Designing an antibody Fv against FlgN

The surface that the binder covers on the flagellar biosynthesis protein FlgN, from Tissierellia, is built from helices. Greasy leucine and isoleucine side chains lie there among polar and charged ones.

The target sequence, which may be one domain of the protein: MTYDNVKKMIELSLKKKDILIQILKLTTTQASTIENDNIDNLSKILIQKEKLMEEIDILDRDFLSLYNDIKSEEGIDNLEKINIEKYANIKSLKGIVTEINAILNDISMIDRNNTIKMKSNVDKVKSDLKQVKEVKRAYKGYNYEAVESILIDEKQ

The starting heavy and light variable domains: VH: QVQLQESGPGLVKPSETLSLTCTVSGFSISNYILSWIRQPPGKGLEWIGYILRRHTSYFHSPLKSRVTISVDTSKNQFSLKLSSVTAADTAVYYCAKEFIDDSDPGRLTFAFDYWGQGTLVTVSS VL: DIQMTQSPSSLSASVGDRVTITCRASENIDDELAWYQQKQGKAPKLLLYAADNLEDGVPSRFSGSGSGTDYTLTISSLQPEDFATYFCQHYFDLPWTFGQGTKLEIK

This is the structural model for those sequences.
Amino acid sequence: MTYDNVKKMIELSLKKKDILIQILKLTTTQASTIENDNIDNLSKILIQKEKLMEEIDILDRDFLSLYNDIKSEEGIDNLEKINIEKYANIKSLKGIVTEINAILNDISMIDRNNTIKMKSNVDKVKSDLKQVKEVKRAYKGYNYEAVESILIDEKQ
Amino acid sequence: QVQLQESGPGLVKPSETLSLTCTVSGFSISNYILSWIRQPPGKGLEWIGYILRRHTSYFHSPLKSRVTISVDTSKNQFSLKLSSVTAADTAVYYCAKEFIDDSDPGRLTFAFDYWGQGTLVTVSS
Amino acid sequence: DIQMTQSPSSLSASVGDRVTITCRASENIDDELAWYQQKQGKAPKLLLYAADNLEDGVPSRFSGSGSGTDYTLTISSLQPEDFATYFCQHYFDLPWTFGQGTKLEIK
């Protein structure tokens, strides 16, 4: 049960990582598109990013459900307390979550800069702050942030 | 004018670390996903990995445990280290820049439009 | 990992010939495919992306087609500068992989 639930969390995390790579590519393309003042191309990028963020929301919901199942089954209040000798695949999950957080940090940094640049563009600034909100939501998701704090912990 | 150029030692001894640097001009390294790709003499191309930004490296291959990709934004450079090399690692090594479709930038394309000239690294005892 | 198999491994053709090179993926790649040309001693050059989209500056005699697992690069009337090795590459998911190459030689 717990071993299989960790395996499913790994599968969800790999899917999330693939989607975040796509978002990172679009986010880096957005930076150069803003510099070129191409409003039509900017809209295409933002539409695709929103679609990808909706896919991540589904993965995050499923991840949280499995995380809660493990806590209940093992009688623990956070995943940090899991017996890693018994569930060795936890190390693989920790590695993938570390990669996900690195990607999220890069996306967040670029989106902050993109938002600043877009405020100098008349027609897109107000409506396009959604991009920053989407990254903050993905980054601040309780299911990944809680696991990151426990498994990776730096002070989060 | 977009340019990428690989540099580093052309000869590496078995079990040592292969180390290459790609120097980039005509664009900021922070704005693009960048890759290392290799080609053994007379053989096909093998994607090694990419760097997404200055602090993040992503690898998908049997090489994963031996590969480190890093960036120095102040010099507009990114680097490859491949540890514990064998003769099978003899190849021409390329650095490459992601392609962006200007006509439809929402279309996700992970192809490479600009490549360095390539540098041959020979692993020999 | 998705395997990319090119056919033929090599072929000989004359200037003016129509040439077709095929690329087969081991699973559906949803048109997420690029074609490259590589001349002896040079880096690859991007020709097509998204299976059938021509990169800027590439001559219109190059075209791509296909879907799912089967893709084709066509050169409608071969020119002297087209003798090279051709690679397909998928980018559907990680790892991104290349075909083994097709060497096109002058007859």

Binder residues carry the prefix H: (heavy) or L: (light), and target residues have none. Numbering runs sequentially along each chain rather than following an antibody scheme. All structures and outcomes here are computed predictions, untested by experiment. Each variant is made from, and compared with, the baseline, meaning the best design so far. The first baseline is the starting design, which the model cannot place reliably on FlgN.

1. Problem: Give a verdict on H:P105R, in CDR-H3: is predicted binding tighter, looser or the same? Solution: Looser. The replacement exchanges a rigid ring for a long, flexible, positive side chain. Neither version has a dependable position on the target, so contacts cannot explain the decline. H:Pro105 stays.

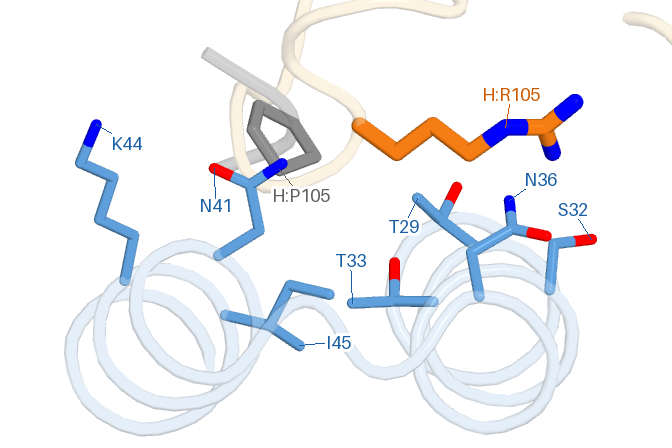
H:P105R near Asn41, Lys44 and Ile45, with the old side chain gray, the new one orange and target residues blue. In every panel, a dashed line is a polar contact in that particular model; a bond that most other predictions lack is treated as absent in the text.

2. Problem: True or false: H:L52S, in CDR-H2, strengthens predicted binding. Solution: False; binding is expected to weaken. Serine is small and polar, offering less nonpolar surface than leucine. The docking remains uncertain, however, and the loss cannot be traced to any contact.

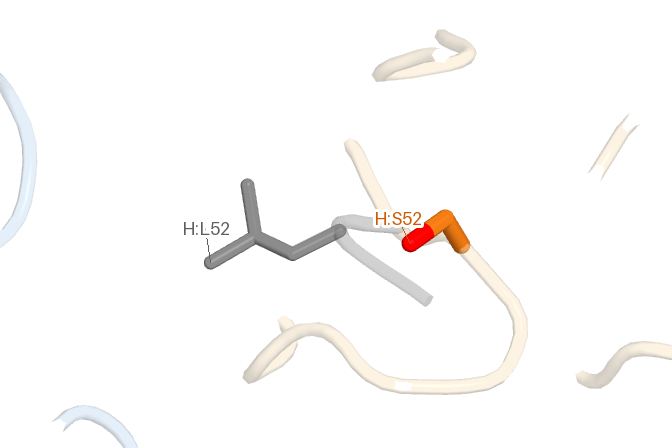
H:L52S, with the old binder laid onto the new pose and no target residue near enough to draw.

3. Problem: Following H:L52R, how does predicted binding compare with the baseline? Solution: It is worse. A long, charged side chain at this CDR-H2 position also leaves the placement unresolved, with no trustworthy contacts to interpret. The starting design remains the baseline.

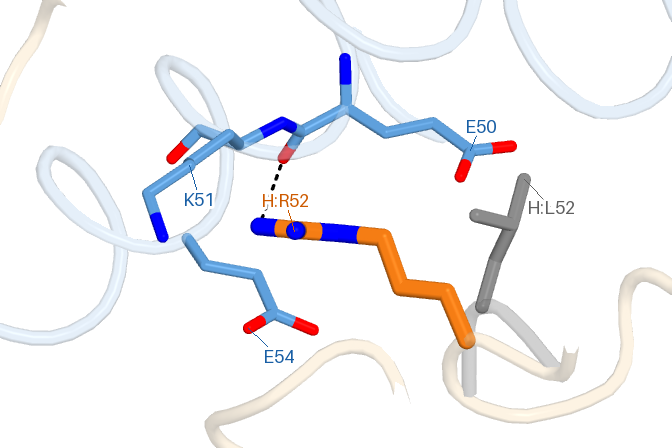
H:L52R near Glu50, Lys51 and Glu54, with the old binder laid onto the new pose.

4. Problem: Give a verdict on H:L52F: is modelled binding tighter, looser or the same? Solution: Much tighter. The binder now takes up a well-defined position, with H:Phe52 resting against Ile21, Leu24 and Lys25. A broad, flat ring probably covers these nonpolar side chains and the hydrocarbon stem of the lysine better than leucine, serine or arginine can. This variant becomes the baseline.

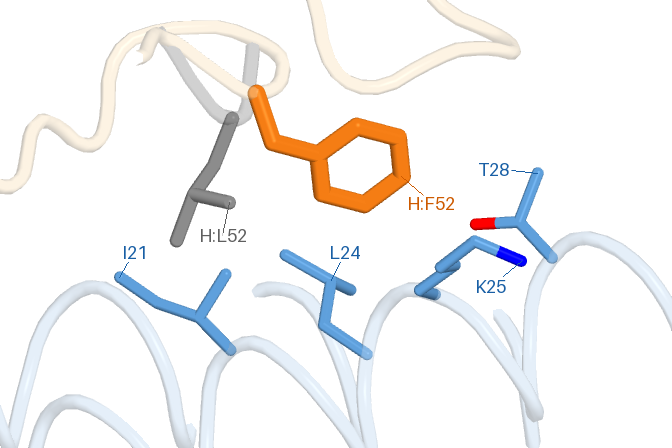
H:L52F with Ile21, Leu24, Lys25 and Thr28, the old binder laid onto the new pose.

5. Problem: True or false: H:T56E, in CDR-H2, strengthens predicted binding. Solution: False; predicted binding is far weaker. H:Thr56 makes a backbone hydrogen bond to Lys17, and with glutamate the whole docking becomes uncertain. An acid near a lysine may look attractive, but the existing bond uses the main chain, and the longer, charged residue may disturb the loop shape that presents it.

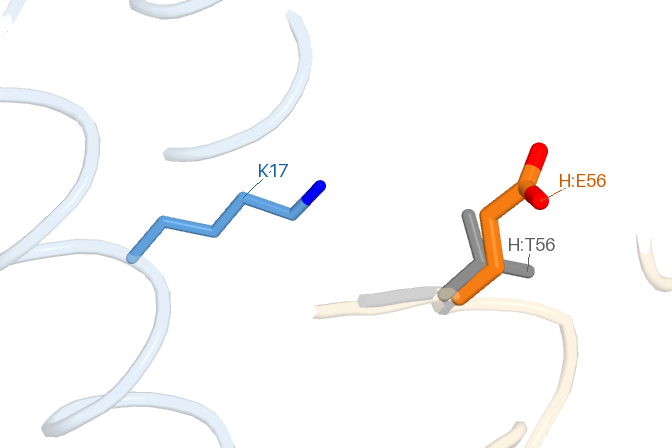
H:T56E beside Lys17.

6. Problem: Following H:H55L, in CDR-H2, how does computed binding compare with the baseline? Solution: It is far worse. H:His55 lies against Ile21, Ala102 and Ile103 while hydrogen bonding to Asp106. Leucine still reaches the isoleucines but loses Ala102 and the hydrogen bond. The backbone bond from H:Ser103 to Lys44 also disappears. This spot seems to need a residue that combines packing with a polar group for Asp106.

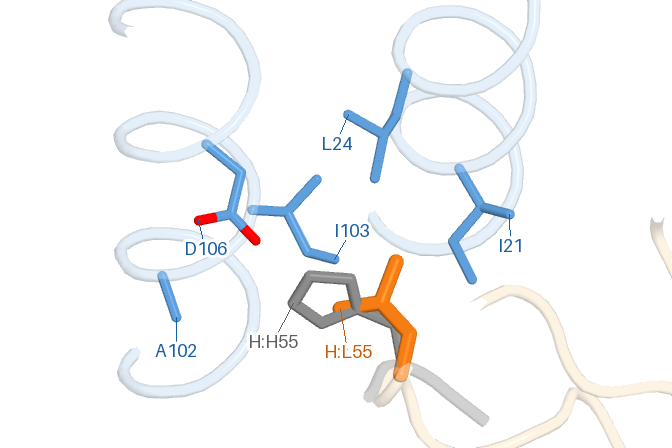
H:H55L among Ile21, Leu24, Ala102, Ile103 and Asp106.

7. Problem: Give a verdict on H:E98Q, in CDR-H3: is predicted binding tighter, looser or the same? Solution: Much looser. H:Glu98 leans on Lys25 and forms a salt bridge with it. Glutamine has nearly the same shape but no charge, and the model can no longer place the binder with confidence. That points to the negative charge as the essential feature.

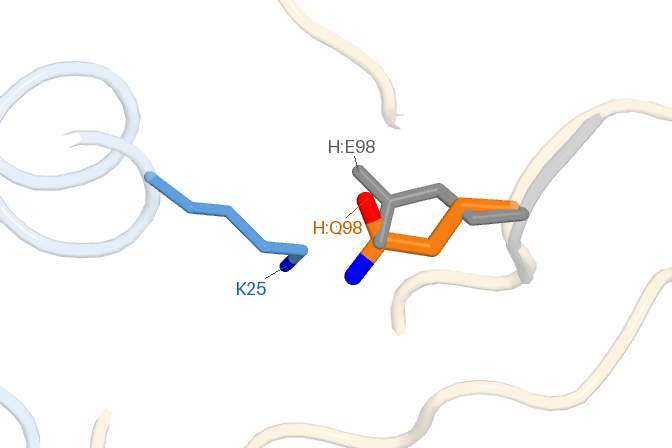
H:E98Q beside Lys25, with the variant laid onto the earlier design's pose.

8. Problem: True or false: H:F52V strengthens modelled binding. Solution: False; it is predicted to be far weaker. The ring's contacts with Ile21, Leu24 and Lys25 give way to an unresolved docking. Valine is hydrophobic but short and, like the original leucine, apparently cannot cover this patch. H:Phe52 stays.

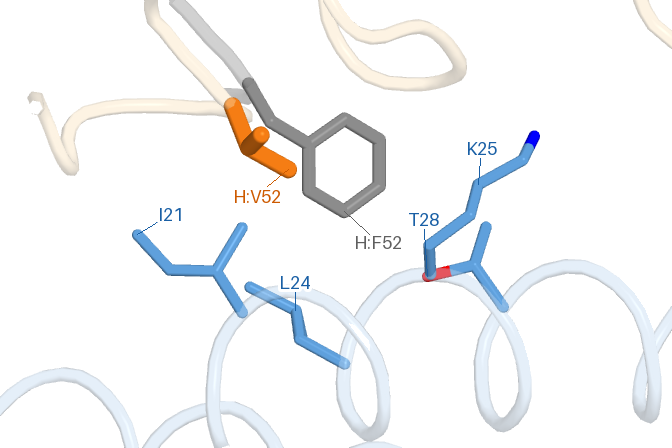
H:F52V facing Ile21, Leu24, Lys25 and Thr28.

9. Problem: Following H:S57Q, in CDR-H2, how does predicted binding compare with the baseline? Solution: It is comparable. H:Ser57 hydrogen bonds to Asp18, whereas glutamine only grazes Lys17. H:Phe52 and H:His55 lose touch with Ile21, and L:Asp93 comes near the similarly negative Asp18. In exchange, H:Phe52 reaches Thr28 and H:Ile100 meets Lys25. Gains and losses may roughly cancel, and the baseline keeps its serine.

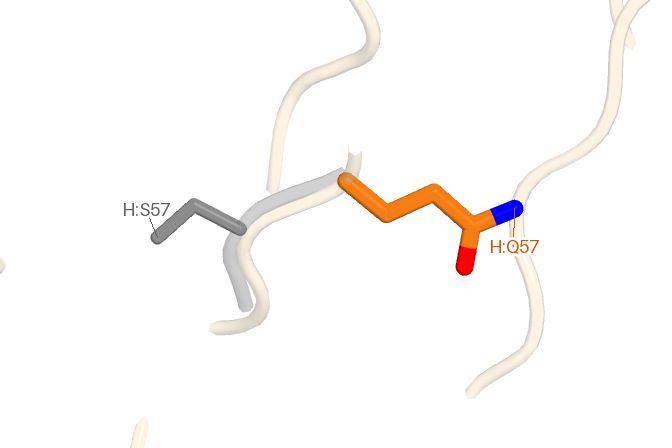
H:S57Q, with the old binder laid onto the new pose and no target residue within drawing range.

10. Problem: Give a verdict on H:L108Y, in CDR-H3: is computed binding tighter, looser or the same? Solution: Much looser. H:Leu108 nestles against Gln22 and Leu26, but with tyrosine no reliable complex emerges. The larger, stiffer ring and its hydroxyl probably fit poorly into a space that suits leucine. An aromatic ring that helps at one position need not help at another.

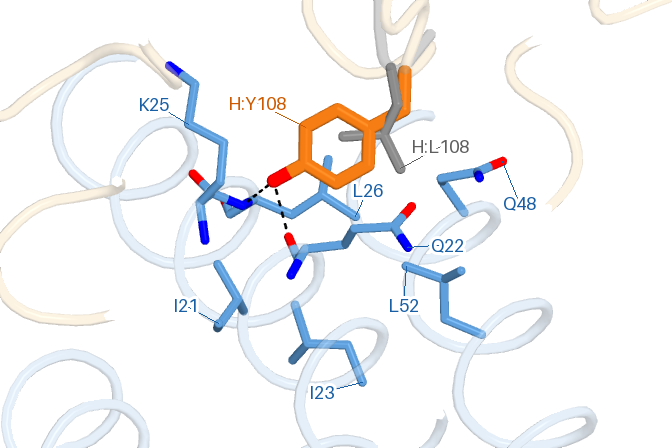
H:L108Y with nearby target residues including Gln22, Lys25 and Leu26.

11. Problem: True or false: H:Y50V, in CDR-H2, strengthens predicted binding. Solution: False; binding is expected to be far weaker. H:Tyr50 rests on Ile21, and shortening it to valine leaves the binder's position in doubt. Valine probably lacks the reach to maintain that contact.

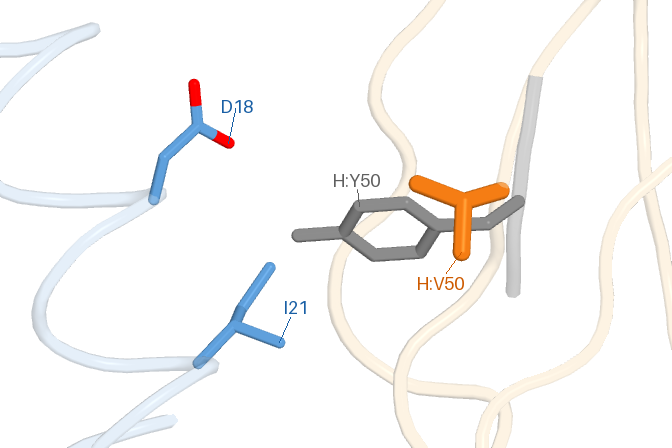
H:Y50V near Asp18 and Ile21, with the variant laid onto the earlier design's pose.

12. Problem: Following H:Y50L, how does modelled binding compare with the baseline? Solution: It is worse, though the drop is smaller than with valine. The binder still docks, but leucine makes no lasting contact with the target. H:Phe52 and H:His55 both lose Ile21, and H:His55 also loses Ala102. New contacts from H:Phe52 to Thr28 and from H:Thr56 to Ile21 and Leu24 apparently fail to compensate. The tyrosine, which stays, may help hold its neighbors in place around Ile21.

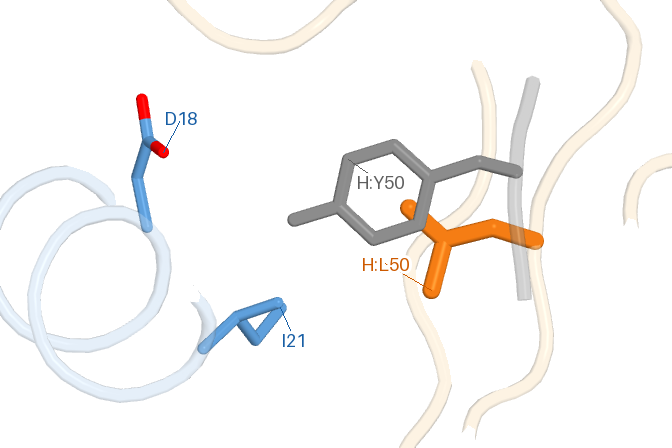
H:Y50L near Asp18 and Ile21.

13. Problem: Give a verdict on H:R54H, in CDR-H2: is predicted binding tighter, looser or the same? Solution: About the same. H:Arg54 forms a salt bridge with Asp106, while histidine has no consistent partner. This ion pair seems to contribute little, perhaps because H:His55 already engages Asp106. The baseline is unchanged.

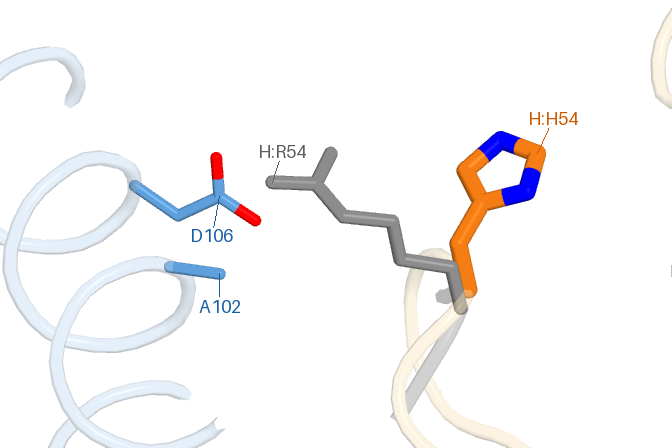
H:R54H near Ala102 and Asp106.

14. Problem: True or false: H:Y58S, in CDR-H2, strengthens computed binding. Solution: True, predicted binding improves. H:Tyr58 has no persistent contact with the target. Serine touches Leu14 and hydrogen bonds to Asp18 through both backbone and side chain, while H:Ser57 gives up its own bond to Asp18. Removing the bulky ring plausibly lets this stretch settle closer to the helix. The new baseline carries H:L52F and H:Y58S.

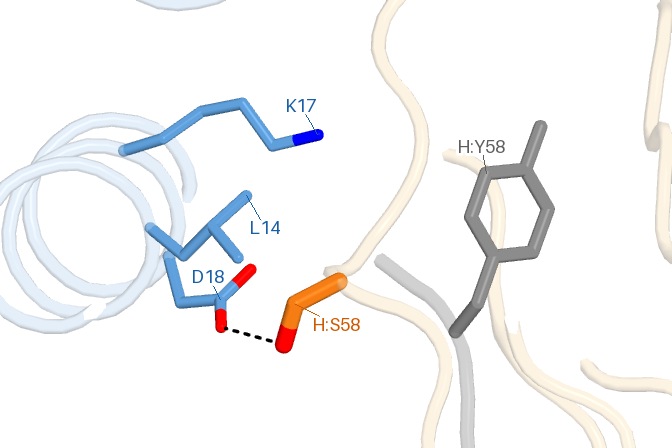
H:Y58S with Leu14, Lys17 and Asp18, the old binder laid onto the new pose.

15. Problem: Following H:E98D, how does predicted binding compare with the baseline? Solution: It is better. Aspartate keeps the salt bridge to Lys25 with a shorter side chain. Elsewhere, H:Asn31 meets Thr28, H:Arg53 meets Leu24, and H:Ser58 trades its Asp18 hydrogen bonds for one to Lys17, while H:Phe52 slips off Ile21. The shorter acid may seat the binder more favorably while preserving the charge that glutamine lacks. H:E98D joins the baseline.

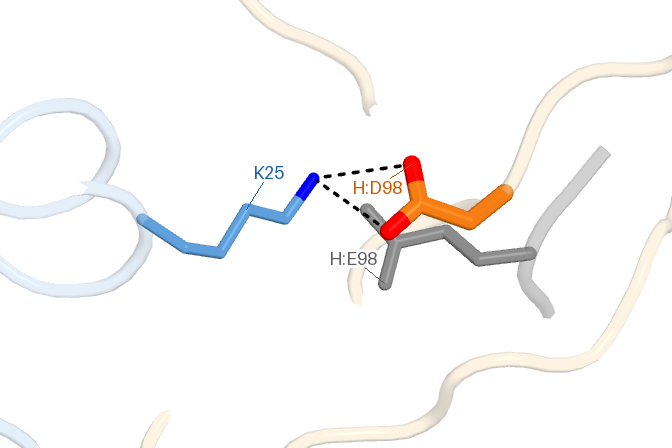
H:E98D beside Lys25.

16. Problem: Give a verdict on H:F52W: is modelled binding tighter, looser or the same? Solution: Looser. Tryptophan keeps phenylalanine's contacts with Leu24 and Lys25 and adds Ile21 and Thr28, while H:Phe99 and H:Thr109 gain backbone hydrogen bonds to Lys25. Yet H:Asn31 loses Thr28, H:Tyr50 loses Ile21 and H:Arg53 loses Leu24. The larger ring seems to win its contacts at its neighbors' expense, so H:Phe52 stays.

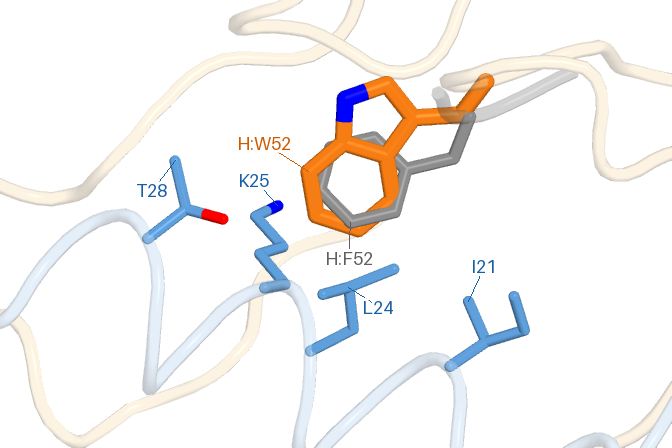
H:F52W against Ile21, Leu24, Lys25 and Thr28.

17. Problem: True or false: H:H55E strengthens predicted binding. Solution: False; it is expected to be far weaker. Glutamate still touches Ile21 and Ile103 but loses Ala102, and it puts a negative charge beside Asp106 where histidine makes a hydrogen bond. H:Ser58 also loses a hydrogen bond to Glu99. Repulsion probably contributes, but neutral leucine fares very poorly too, so losing histidine's fit and bond may be the shared cause.

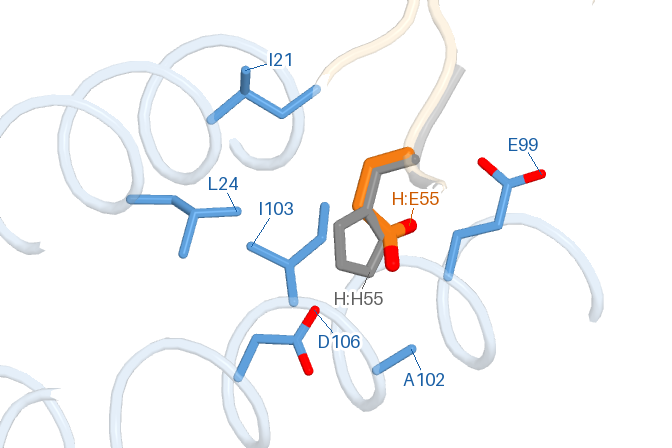
H:H55E among Ile21, Glu99, Ala102, Ile103 and Asp106.

The best design overall is variant 15, which combines H:L52F, H:Y58S and H:E98D. It is predicted to bind far better than the starting design, with a confidently modelled interface.

Its sequence: VH: QVQLQESGPGLVKPSETLSLTCTVSGFSISNYILSWIRQPPGKGLEWIGYIFRRHTSSFHSPLKSRVTISVDTSKNQFSLKLSSVTAADTAVYYCAKDFIDDSDPGRLTFAFDYWGQGTLVTVSS VL: DIQMTQSPSSLSASVGDRVTITCRASENIDDELAWYQQKQGKAPKLLLYAADNLEDGVPSRFSGSGSGTDYTLTISSLQPEDFATYFCQHYFDLPWTFGQGTKLEIK

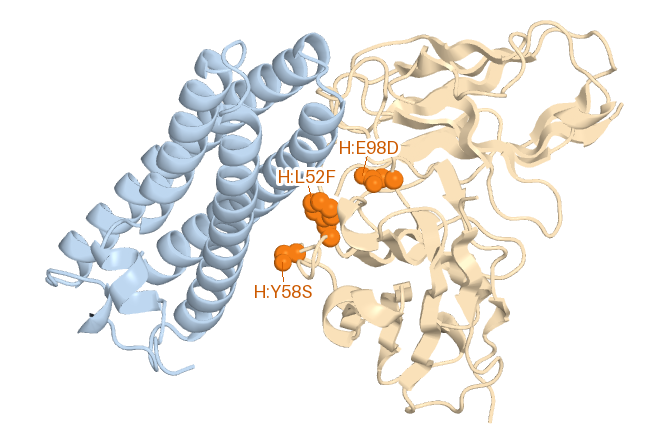
The whole final complex, with the target pale blue, the binder pale orange and side chains that differ from the start as orange spheres.

For this target, the predictions favor a binder whose CDR-H2 covers the nonpolar patch around Ile21 and Leu24. Phenylalanine is the preferred residue at H:52, against Leu24 and Lys25, with tyrosine at H:50 over Ile21. Histidine at H:55 both packs against Ile21, Ala102 and Ile103 and hydrogen bonds to Asp106. Near Lys17, the model prefers threonine to glutamate at H:56 and a small serine to tyrosine at H:58, where it finally bonds to Lys17 and Glu99.

In CDR-H3, the predictions favor a negative charge at H:98 for Lys25, with aspartate ahead of glutamate, and leucine at H:108 against Gln22, Lys25 and Leu26. H:Pro105 extends the interface to Asn41 and Ile45. The light chain touches only around Asp18, through L:Leu94, and the nearby like charge of L:Asp93 remains untested. H:54 and H:57 each tolerate the replacement tried.

The changes to avoid, according to the model, are aliphatic residues in place of the rings at H:50, H:52 and H:55, extra bulk at H:52 or H:108, glutamate at H:55 or H:56, and loss of the charge that pairs with Lys25.